Engineer: A helix-borne tyrosine sits amid the binding site on our target, a stress responsive protein from Bacillota.

The target sequence is: MIRHVVCFRFKESEKSALGAAKELLLSMDGKVPSAKKIAVHLDELKSARSFDLMLEVWLEDFAALEEYQRDAYHAGTVKPFMHEKGETSVSMDFTE

The starting antibody Fv is: VH: EVQLVESGGGVVQPGGSLRLSCVASGFTFRNEIINWVRQAPGKGLEWVAFVLFFVNLIYYAESVRGRFTISRDDSKNTVFLQMDSLRPEDTAIYYCAKIDFHYRKRFSSALLLHWGQGTLVTVSS VL: QSALTQPASVSGSPGQSITISCTGTSSDIGYGYINSWYRQHPGEAPKAIIFDDKKRPSGISNRFSGSKFGNTASLTISGLQAEDEADYYCAAYAFKPSQLFGGGTKVTVL

Folding the sequences together gives this model.
Amino acid sequence: MIRHVVCFRFKESEKSALGAAKELLLSMDGKVPSAKKIAVHLDELKSARSFDLMLEVWLEDFAALEEYQRDAYHAGTVKPFMHEKGETSVSMDFTE
Amino acid sequence: EVQLVESGGGVVQPGGSLRLSCVASGFTFRNEIINWVRQAPGKGLEWVAFVLFFVNLIYYAESVRGRFTISRDDSKNTVFLQMDSLRPEDTAIYYCAKIDFHYRKRFSSALLLHWGQGTLVTVSS
Amino acid sequence: QSALTQPASVSGSPGQSITISCTGTSSDIGYGYINSWYRQHPGEAPKAIIFDDKKRPSGISNRFSGSKFGNTASLTISGLQAEDEADYYCAAYAFKPSQLFGGGTKVTVL
Repeated sequence: MIRHVVCFRFKESEKSALGAAKELLLSMDGKVPSAKKIAVHLDELKSARSFDLMLEVWLEDFAALEEYQRDAYHAGTVKPFMHEKGETSVSMDFTE
Repeated sequence: EVQLVESGGGVVQPGGSLRLSCVASGFTFRNEIINWVRQAPGKGLEWVAFVLFFVNLIYYAESVRGRFTISRDDSKNTVFLQMDSLRPEDTAIYYCAKIDFHYRKRFSSALLLHWGQGTLVTVSS
Repeated sequence: QSALTQPASVSGSPGQSITISCTGTSSDIGYGYINSWYRQHPGEAPKAIIFDDKKRPSGISNRFSGSKFGNTASLTISGLQAEDEADYYCAAYAFKPSQLFGGGTKVTVL
């Protein structure tokens, strides 16, 4: 099992959309078959180095990560929303 | 059975307005992705709008942004396309279509499987 | 949509096989996801004939097949018949908008 972790920082003008982003990311559960589990958390500290939102996706292996990346719901609906609202993102991928 | 029926097309002068309706049966709009697609006479398919209501995610083609607005009436299971400031180039058959997802073990793919019959909008003087 | 390029027309004789190409010029999303084809007869709504690169919806003849290589998707119609005379559109998910259509290919059966 691997974990795909992404932290997003939203554009200042788009921070009101963080709630909708959380709901959209959570909606991938059951709509993106490669994603075995999804967790989404909004940052509460809001420090200078804080990101706004953290996504965690549990995937069977790195081949499943490739399928996740090109999945129709993720690539066609979720990713465009996150790209439109996001200023920057960072990621980690690791085996448990 | 999933069905979509468009209505509200007609003839209008440039600068006028029309409201198109898309009535659904066999599903509800909240968690489904609906597209409006248009086709000018003798031309190809042009995507107009995308909506996913449960997160209020609505995209418009640049050619209609600011002039077209999507809304809904949940009690009638209906999506509306309000078209304002209409131009001759908006003349087309307008289709309402639903995205369907087909699932593999670790992958989903999408297609517009369910289309309405279309409604004709003519913008001319 | 200029990001998906199709030939304007393709013709063939009854019984032949023809192939319609669709080439993406797009981002990773659009390029990697040219995965569906639609057929439209005159006066009718479009009908999905290929999805997931090569799968057919129920009721679509096995004479229609899809393939993909690099940033090019192809629709092949084998055993060409008069009823195959129609317009054909490829489609993909794109970064924006979420659905992108090719310009369409008119198939003429000679």

Analyst: That is Tyr73. Numbering is sequential along each chain; binder residues carry VH or VL, and unlabelled ones are the target's. All structures and outcomes here are computed predictions, untested by experiment. Each variant is compared with the reference, the best design so far.

Engineer: In VL Y33R/S98A, VL Tyr33 starts against Ala75 and Arg70, hydrogen-bonding the latter's backbone, while VL Ser98 grazes Gly76. What is the expected outcome?

Analyst: Likely comparable, so the reference stays. VL Arg33 only brushes Ala75 and VL Ala98 has no steady partner, suggesting the old contacts are dispensable here.

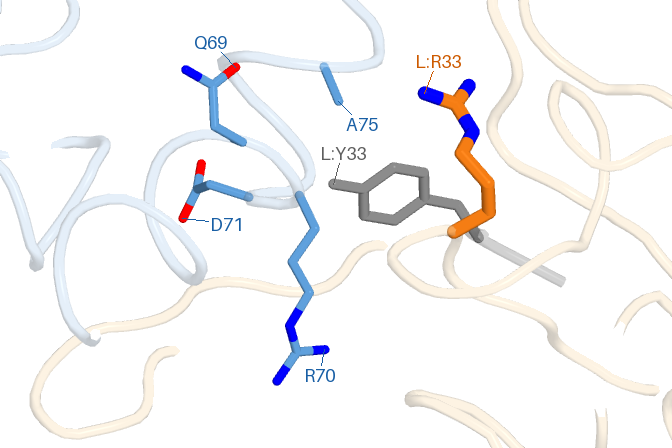
VL Y33R near Arg70 and Ala75, with old side chains gray, new ones orange and target residues blue. The close-ups each come from a single predicted structure, whose polar contacts are dashed; the description keeps to bonds found in a majority of the models.

Engineer: VH Phe107 lies against Arg70 and Asp71, and VL Phe95 against Pro80 and His83. Does VH F107Y with VL F95D make the binder less effective?

Analyst: No, it is predicted to be more effective, and becomes the reference. VH Tyr107 rests on Glu67, while VL Asp95 skims Ala75 and Pro80. New packing on Ala20, Leu24 and Pro80 may outweigh VH Arg106's lost salt bridge to Glu67.

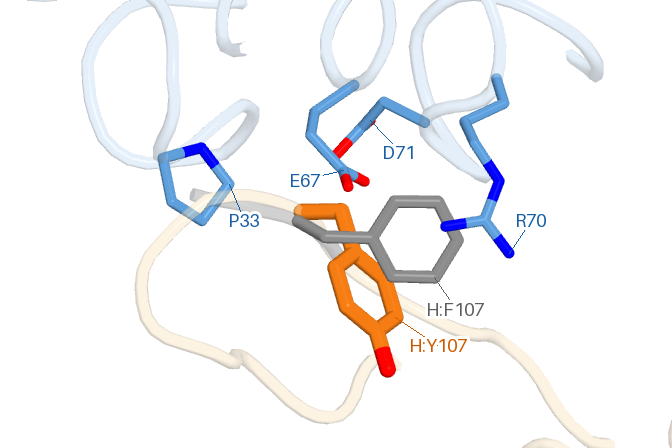
VH F107Y beside Glu67, Arg70 and Asp71.

Engineer: VH Tyr59 hydrogen-bonds Glu84, and VL Tyr93 the backbone of Ala72 and Gly76. Is VH Y59R with VL Y93S predicted to strengthen or weaken binding?

Analyst: It is predicted to weaken it greatly, with no reliable pose. Losing both rings may leave the helical surface poorly supported.

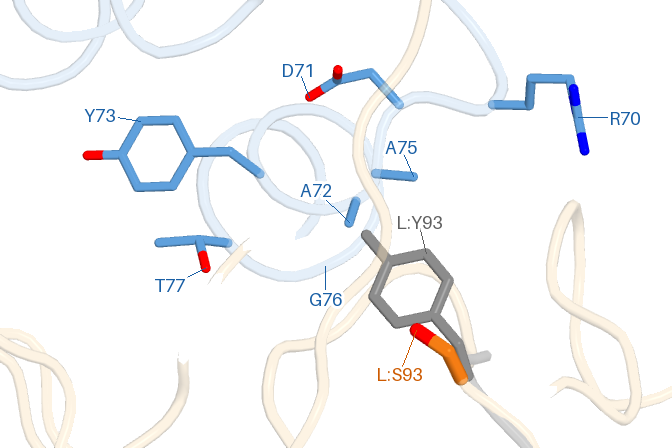
VL Y93S overlaid on the reference pose near Ala72 and Gly76.

Engineer: VH Arg30 just reaches Glu23, and VH Ala110 just reaches Ala72. Would VH R30K/A110N be expected to raise or lower binding?

Analyst: Lower it sharply, most likely; the model cannot place the binder confidently. Such faint contacts don't explain that, though asparagine might crowd the loop.

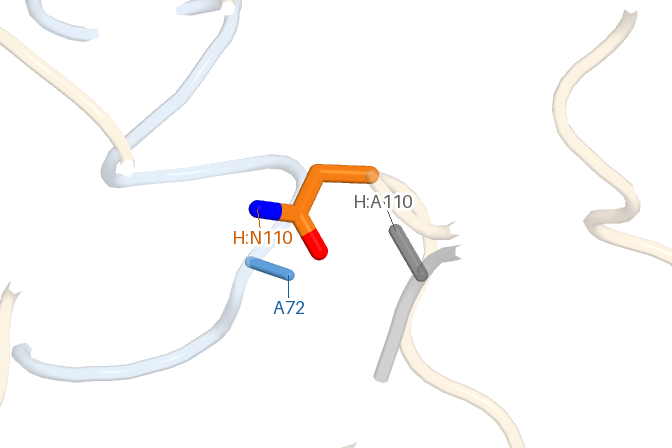
VH A110N beside Ala72.

Engineer: VH Y59F/S108Y changes the tyrosine bonded to Glu84 and a serine that hydrogen-bonds Asp71 and, backbone to backbone, Ala72. Does it hurt?

Analyst: Yes, predicted binding suffers badly, and no dependable pose emerges. A ring may not fit where serine sits so close, but the lost VH Tyr59 hydroxyl could also matter.

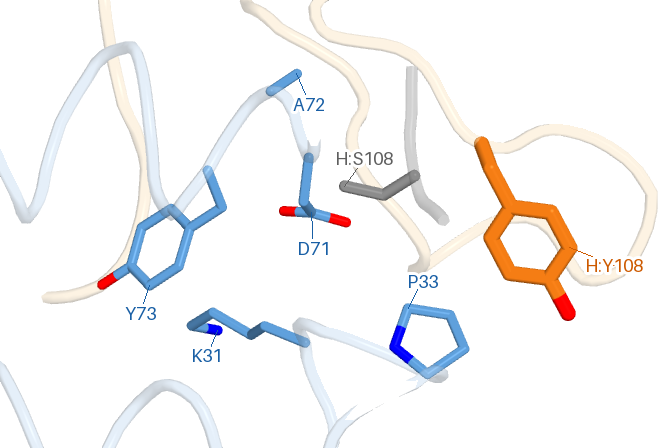
VH S108Y near Asp71, Ala72 and Tyr73.

Engineer: VH Arg106 forms salt bridges with Glu60 and Asp61, and VH Tyr107 leans on Glu67. How does VH R106N/Y107T fare?

Analyst: Likely on a par with the reference, which stays. VH Asn106 touches Glu67 and pairs backbones with Ser34, perhaps offsetting the salt bridges. VH Thr107 makes only glancing contacts.

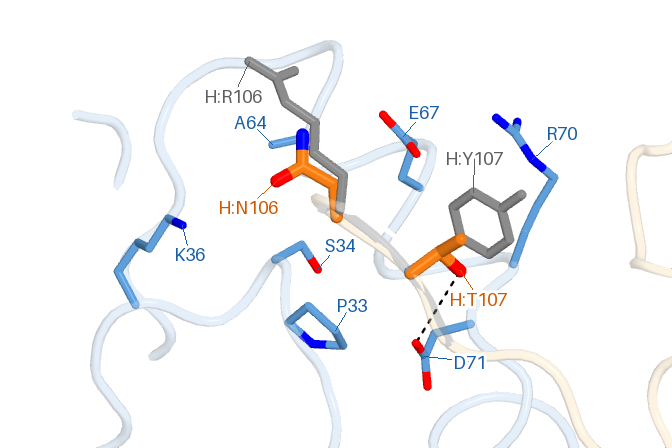
VH R106N/Y107T near Ser34 and Glu67.

Engineer: VH F54L/R106S/Y107F with VL P97A changes those same positions, plus VH Phe54 on Glu23 and Leu24, and VL Pro97 on Pro80. Is it less effective?

Analyst: Yes, less effective in the prediction. VL Ala97 gains a backbone bond to Gly76, but VH Leu54 loses Leu24, and packing on Thr77 and Phe81 falls away. That thinner hydrophobic contact may be the cost.

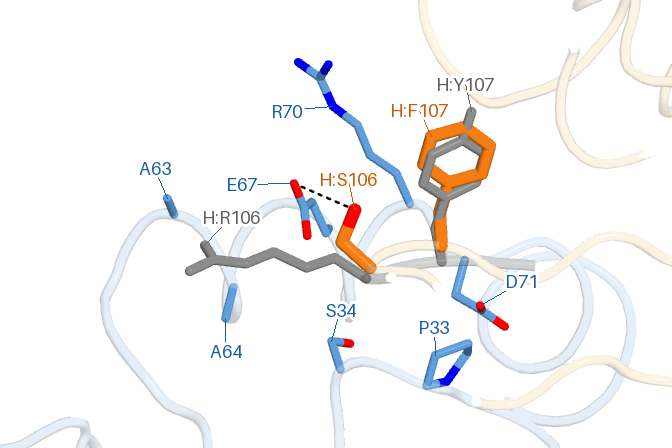
VH R106S/Y107F near Glu67 and Asp71.

Engineer: VH F54E/R106Y also replaces the ring on Glu23 and Leu24 and the arginine bridging Glu60 and Asp61. Is predicted binding stronger or weaker?

Analyst: Predicted stronger, so both swaps carry forward. VH Glu54 forms a salt bridge with Lys31, while VH Tyr106 hydrogen-bonds Ser34 and Glu60. Packing grows on Tyr73, Leu24 and Phe81. Either the charge match or the better-seated loop could be responsible.

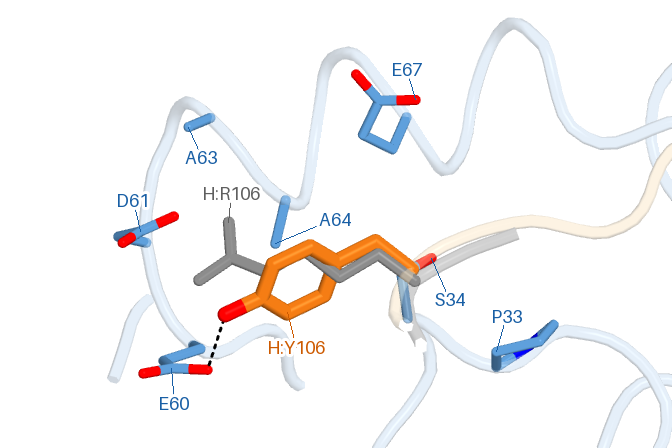
VH R106Y near Ser34, Glu60 and Glu67.

Engineer: VH Leu52 rests on Tyr73, VH Lys105 grazes Pro33, and VH Tyr107 covers Glu67 and Asp71. Would VH L52V/K105L/Y107A be expected to raise or lower binding?

Analyst: Lower it greatly, by prediction. VH Leu105 still grazes Pro33, but VH Val52 and VH Ala107 scarcely reach their partners, probably leaving gaps.

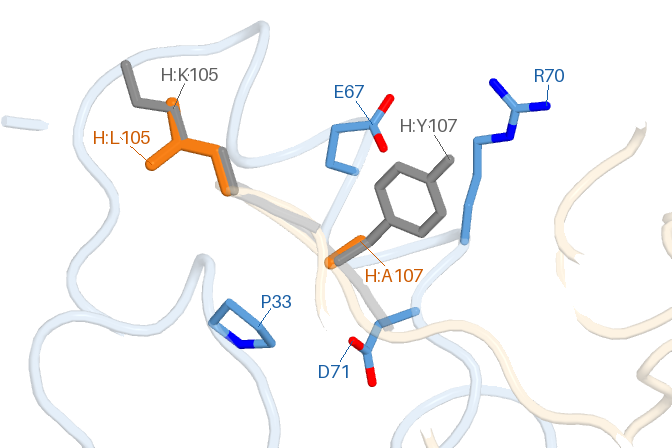
VH K105L/Y107A near Pro33, Glu67 and Asp71.

Engineer: VH Glu54 pairs with Lys31, VH Tyr106 with Ser34, VH Ser108 with Asp71, and VL Asp95 now with His83. Does VH E54R/Y106V/S108V with VL D95M hurt?

Analyst: Yes, modelled binding drops steeply and the pose shifts. VH Arg54 bridges to Glu23 instead, while the valines and methionine touch little. Losing so many polar anchors plausibly unseats the binder.

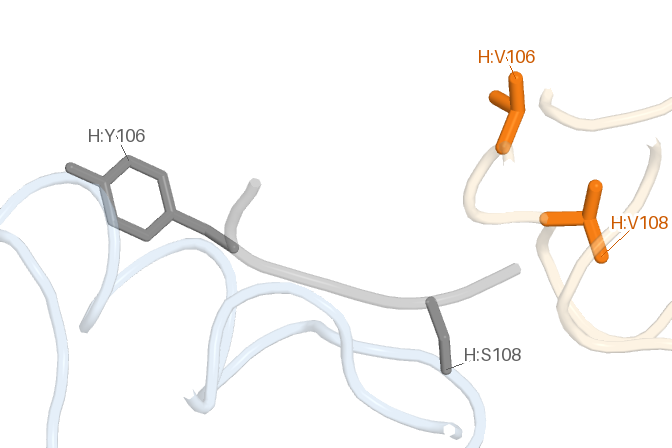
VH Y106V/S108V, with the old binder overlaid on the variant's pose and no target residue close enough to draw.

Engineer: VH Leu57 contacts Leu24, Thr77 and Phe81; VL Ile34 brushes Arg70, and VL Lys96 brushes Gly76 and Pro80. What about VH L57V with VL I34P/K96R?

Analyst: Likely improved, making it the reference. VH Val57 keeps only Leu24, but VL Arg96 pairs backbones with Ala75, and VL Gly32 bonds to Arg70. VL Pro34 still only brushes Arg70, though it may stiffen that loop helpfully.

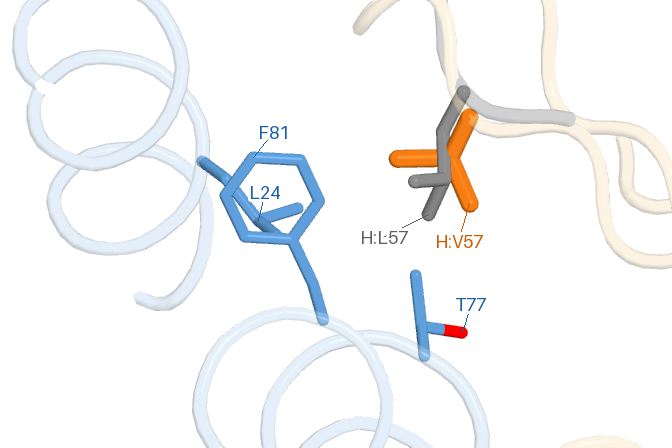
VH L57V near Leu24, Thr77 and Phe81.

Engineer: VH V57S/S108F replaces the valine on Leu24 and the serine bonded to Asp71 and Ala72. Is it less effective?

Analyst: Yes, far less in the model, which docks it differently. VH Ser57 hydrogen-bonds Tyr73, and VH Phe108 lands on Lys22 and Leu42. Every larger replacement for VH Ser108 has fared poorly, suggesting a tight fit, though other swaps always came along.

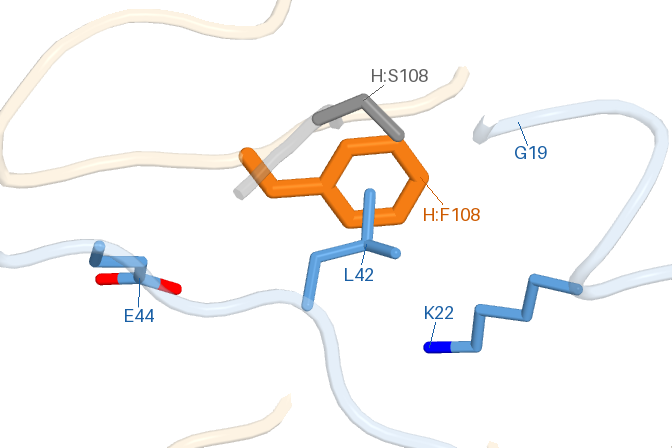
VH S108F near Lys22 and Leu42, with the old binder overlaid on the variant's pose.

Engineer: VH Leu52 sits on Tyr73 and VL Pro97 on Pro80; VH His102 and VL Ser98 lack steady partners. Is VH L52H/H102F with VL P97N/S98P predicted to strengthen or weaken binding?

Analyst: It is predicted to strengthen it, and all the swaps are kept. VH His52 both packs against and hydrogen-bonds Tyr73, which should suit an aromatic ring bearing a hydroxyl. VL Pro98 takes over Pro80 from VL Asn97, while VH Phe102 makes no lasting contact. No swap can be credited alone.

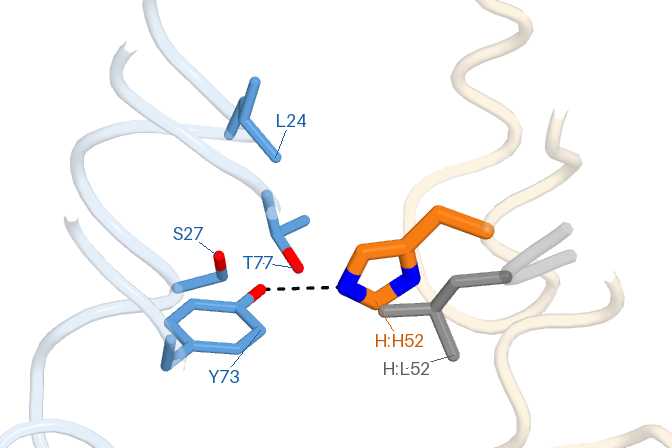
VH L52H near Tyr73 and Thr77.

Engineer: VH Ile33 lies on Tyr73 and Thr77. VH Tyr59 covers Pro80, Phe81 and Glu84, hydrogen-bonding Pro80's backbone. Would VH I33E/Y59L be expected to raise or lower binding?

Analyst: Lower it, most likely. VH Glu33 hydrogen-bonds Thr77 but leaves Tyr73; VH Leu59 keeps the packing without the bond. Burying a charge may add to the penalty.

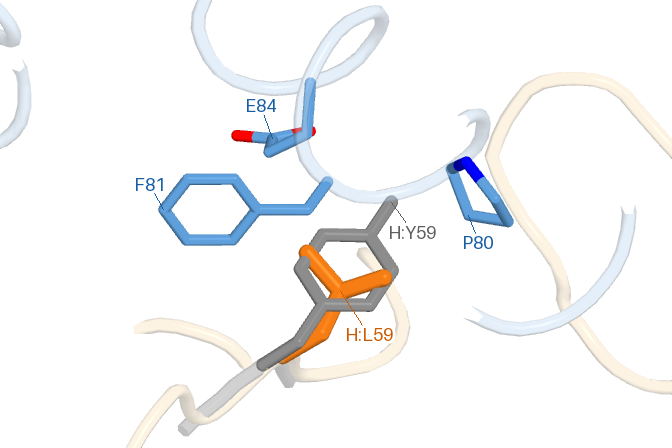
VH Y59L against Pro80, Phe81 and Glu84.

Engineer: VH Phe101 contacts Tyr73, while VH Arg104 and VH Tyr107 graze Pro33. VL Tyr33 lies on Arg70 and Ala75 and hydrogen-bonds Lys79. Does VH F101I/R104F/Y107L with VL Y33E hurt?

Analyst: Yes, severely by prediction, leaving no trustworthy pose. Removing several interface rings together may cost too much fit.

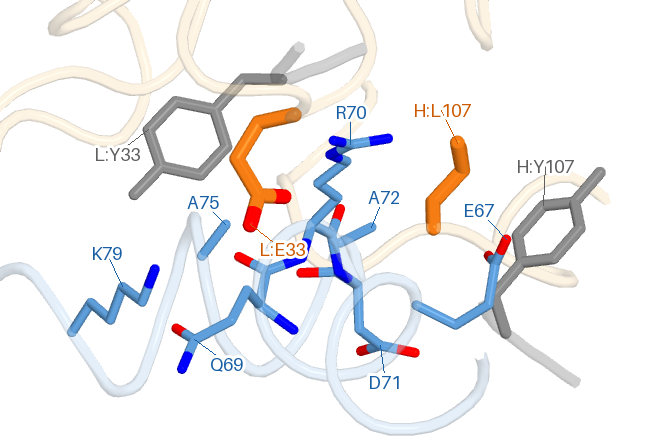
VL Y33E and VH Y107L overlaid on the reference pose near Glu67, Arg70 and Lys79.

Engineer: VH N31K/H52N with VL Y33Q changes an asparagine with no steady partner, the histidine on Tyr73 and the tyrosine bonded to Lys79. What is expected?

Analyst: Likely impaired. VH Lys31 finds no partner, VH Asn52 keeps the Tyr73 bond without the packing, and VL Gln33 loses Lys79. VL Arg96 also loses a salt bridge to Glu84. The amides seem to cover less surface than the rings.

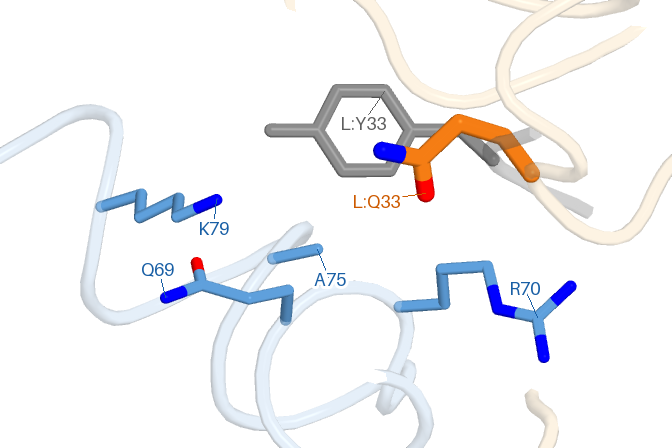
VL Y33Q near Arg70, Ala75 and Lys79.

Engineer: VH Phe50 touches Thr77, and VH Val57 now meets Ala20, Leu24 and Phe81. VH Ser109 skims Ala72, and VL Ala94 skims Pro80. Is VH F50H/V57P/S109D with VL A94W less effective?

Analyst: Yes, predicted to be much less so, with no convincing pose. Proline could distort its loop, or tryptophan crowd its neighbours; the cause is unresolved.

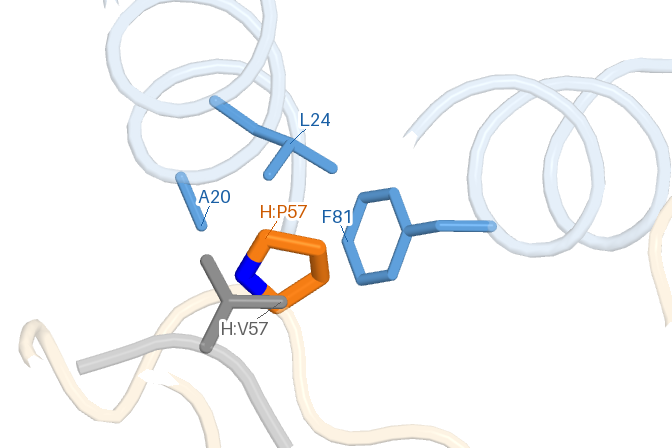
VH V57P overlaid on the reference pose near Ala20, Leu24 and Phe81.

Engineer: VH Ser109 skims Ala72, while VL Arg96 bonds to His83's backbone and bridges to Glu84. Is VH S109L with VL R96T predicted to strengthen or weaken binding?

Analyst: It is predicted to weaken it greatly. VL Thr96 only grazes Pro80. VH Leu109 still skims Ala72, but VH Ser108 loses its bonds to Asp71 and Ala72, so two anchors appear to fail together.

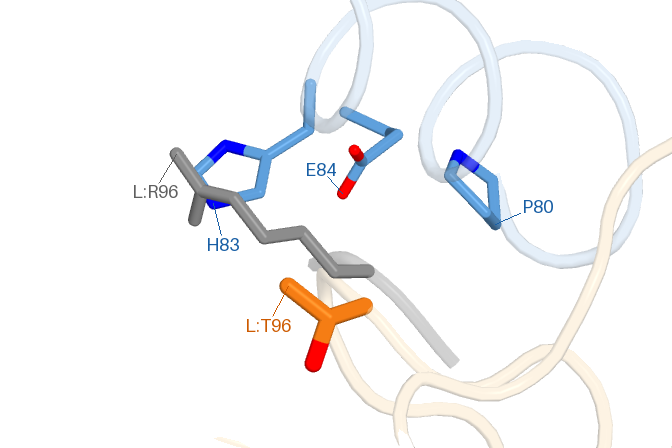
VL R96T near Pro80, His83 and Glu84.

Engineer: Which design comes out best?

Analyst: The one carrying VH L52H/F54E/L57V/H102F/R106Y/F107Y and VL I34P/F95D/K96R/P97N/S98P. Its predicted binding is far better than the start's, with a confidently modelled interface.

Its sequence is: VH: EVQLVESGGGVVQPGGSLRLSCVASGFTFRNEIINWVRQAPGKGLEWVAFVHFEVNVIYYAESVRGRFTISRDDSKNTVFLQMDSLRPEDTAIYYCAKIDFFYRKYYSSALLLHWGQGTLVTVSS VL: QSALTQPASVSGSPGQSITISCTGTSSDIGYGYPNSWYRQHPGEAPKAIIFDDKKRPSGISNRFSGSKFGNTASLTISGLQAEDEADYYCAAYADRNPQLFGGGTKVTVL

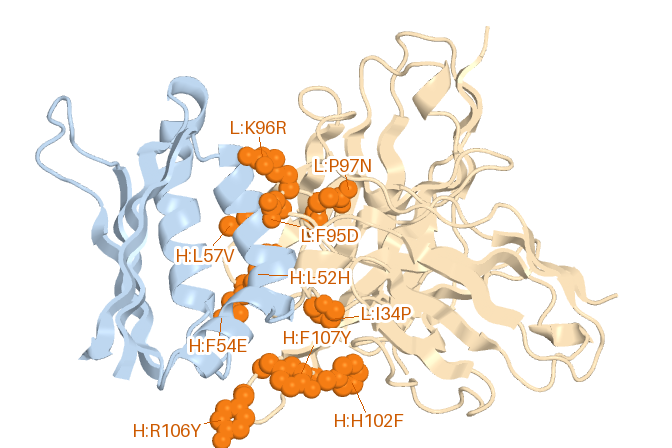
The final complex, with the target pale blue, the binder pale orange and changed side chains as orange spheres.

Engineer: What does this target want from a binder?

Analyst: The predictions favor surrounding Tyr73 with VH Ile33, VH Phe101 and a ring that can hydrogen-bond, VH His52. They favor small, polar VH Ser108 against Asp71 and Ala72, hydrophobic VH Val57 on Leu24 and Phe81, and tyrosines at VH 59 and VL 93 along the helical surface. At the edges, they favor opposite charges: VH Glu54 for Lys31 and VL Arg96 for Glu84. VH 106 can do without its positive charge.

Since swaps came in groups, individual roles remain inferences. Still, the predictions argue against bulk at VH 108 to 110, an acid at VH 33, and shrinking the side chains around Tyr73.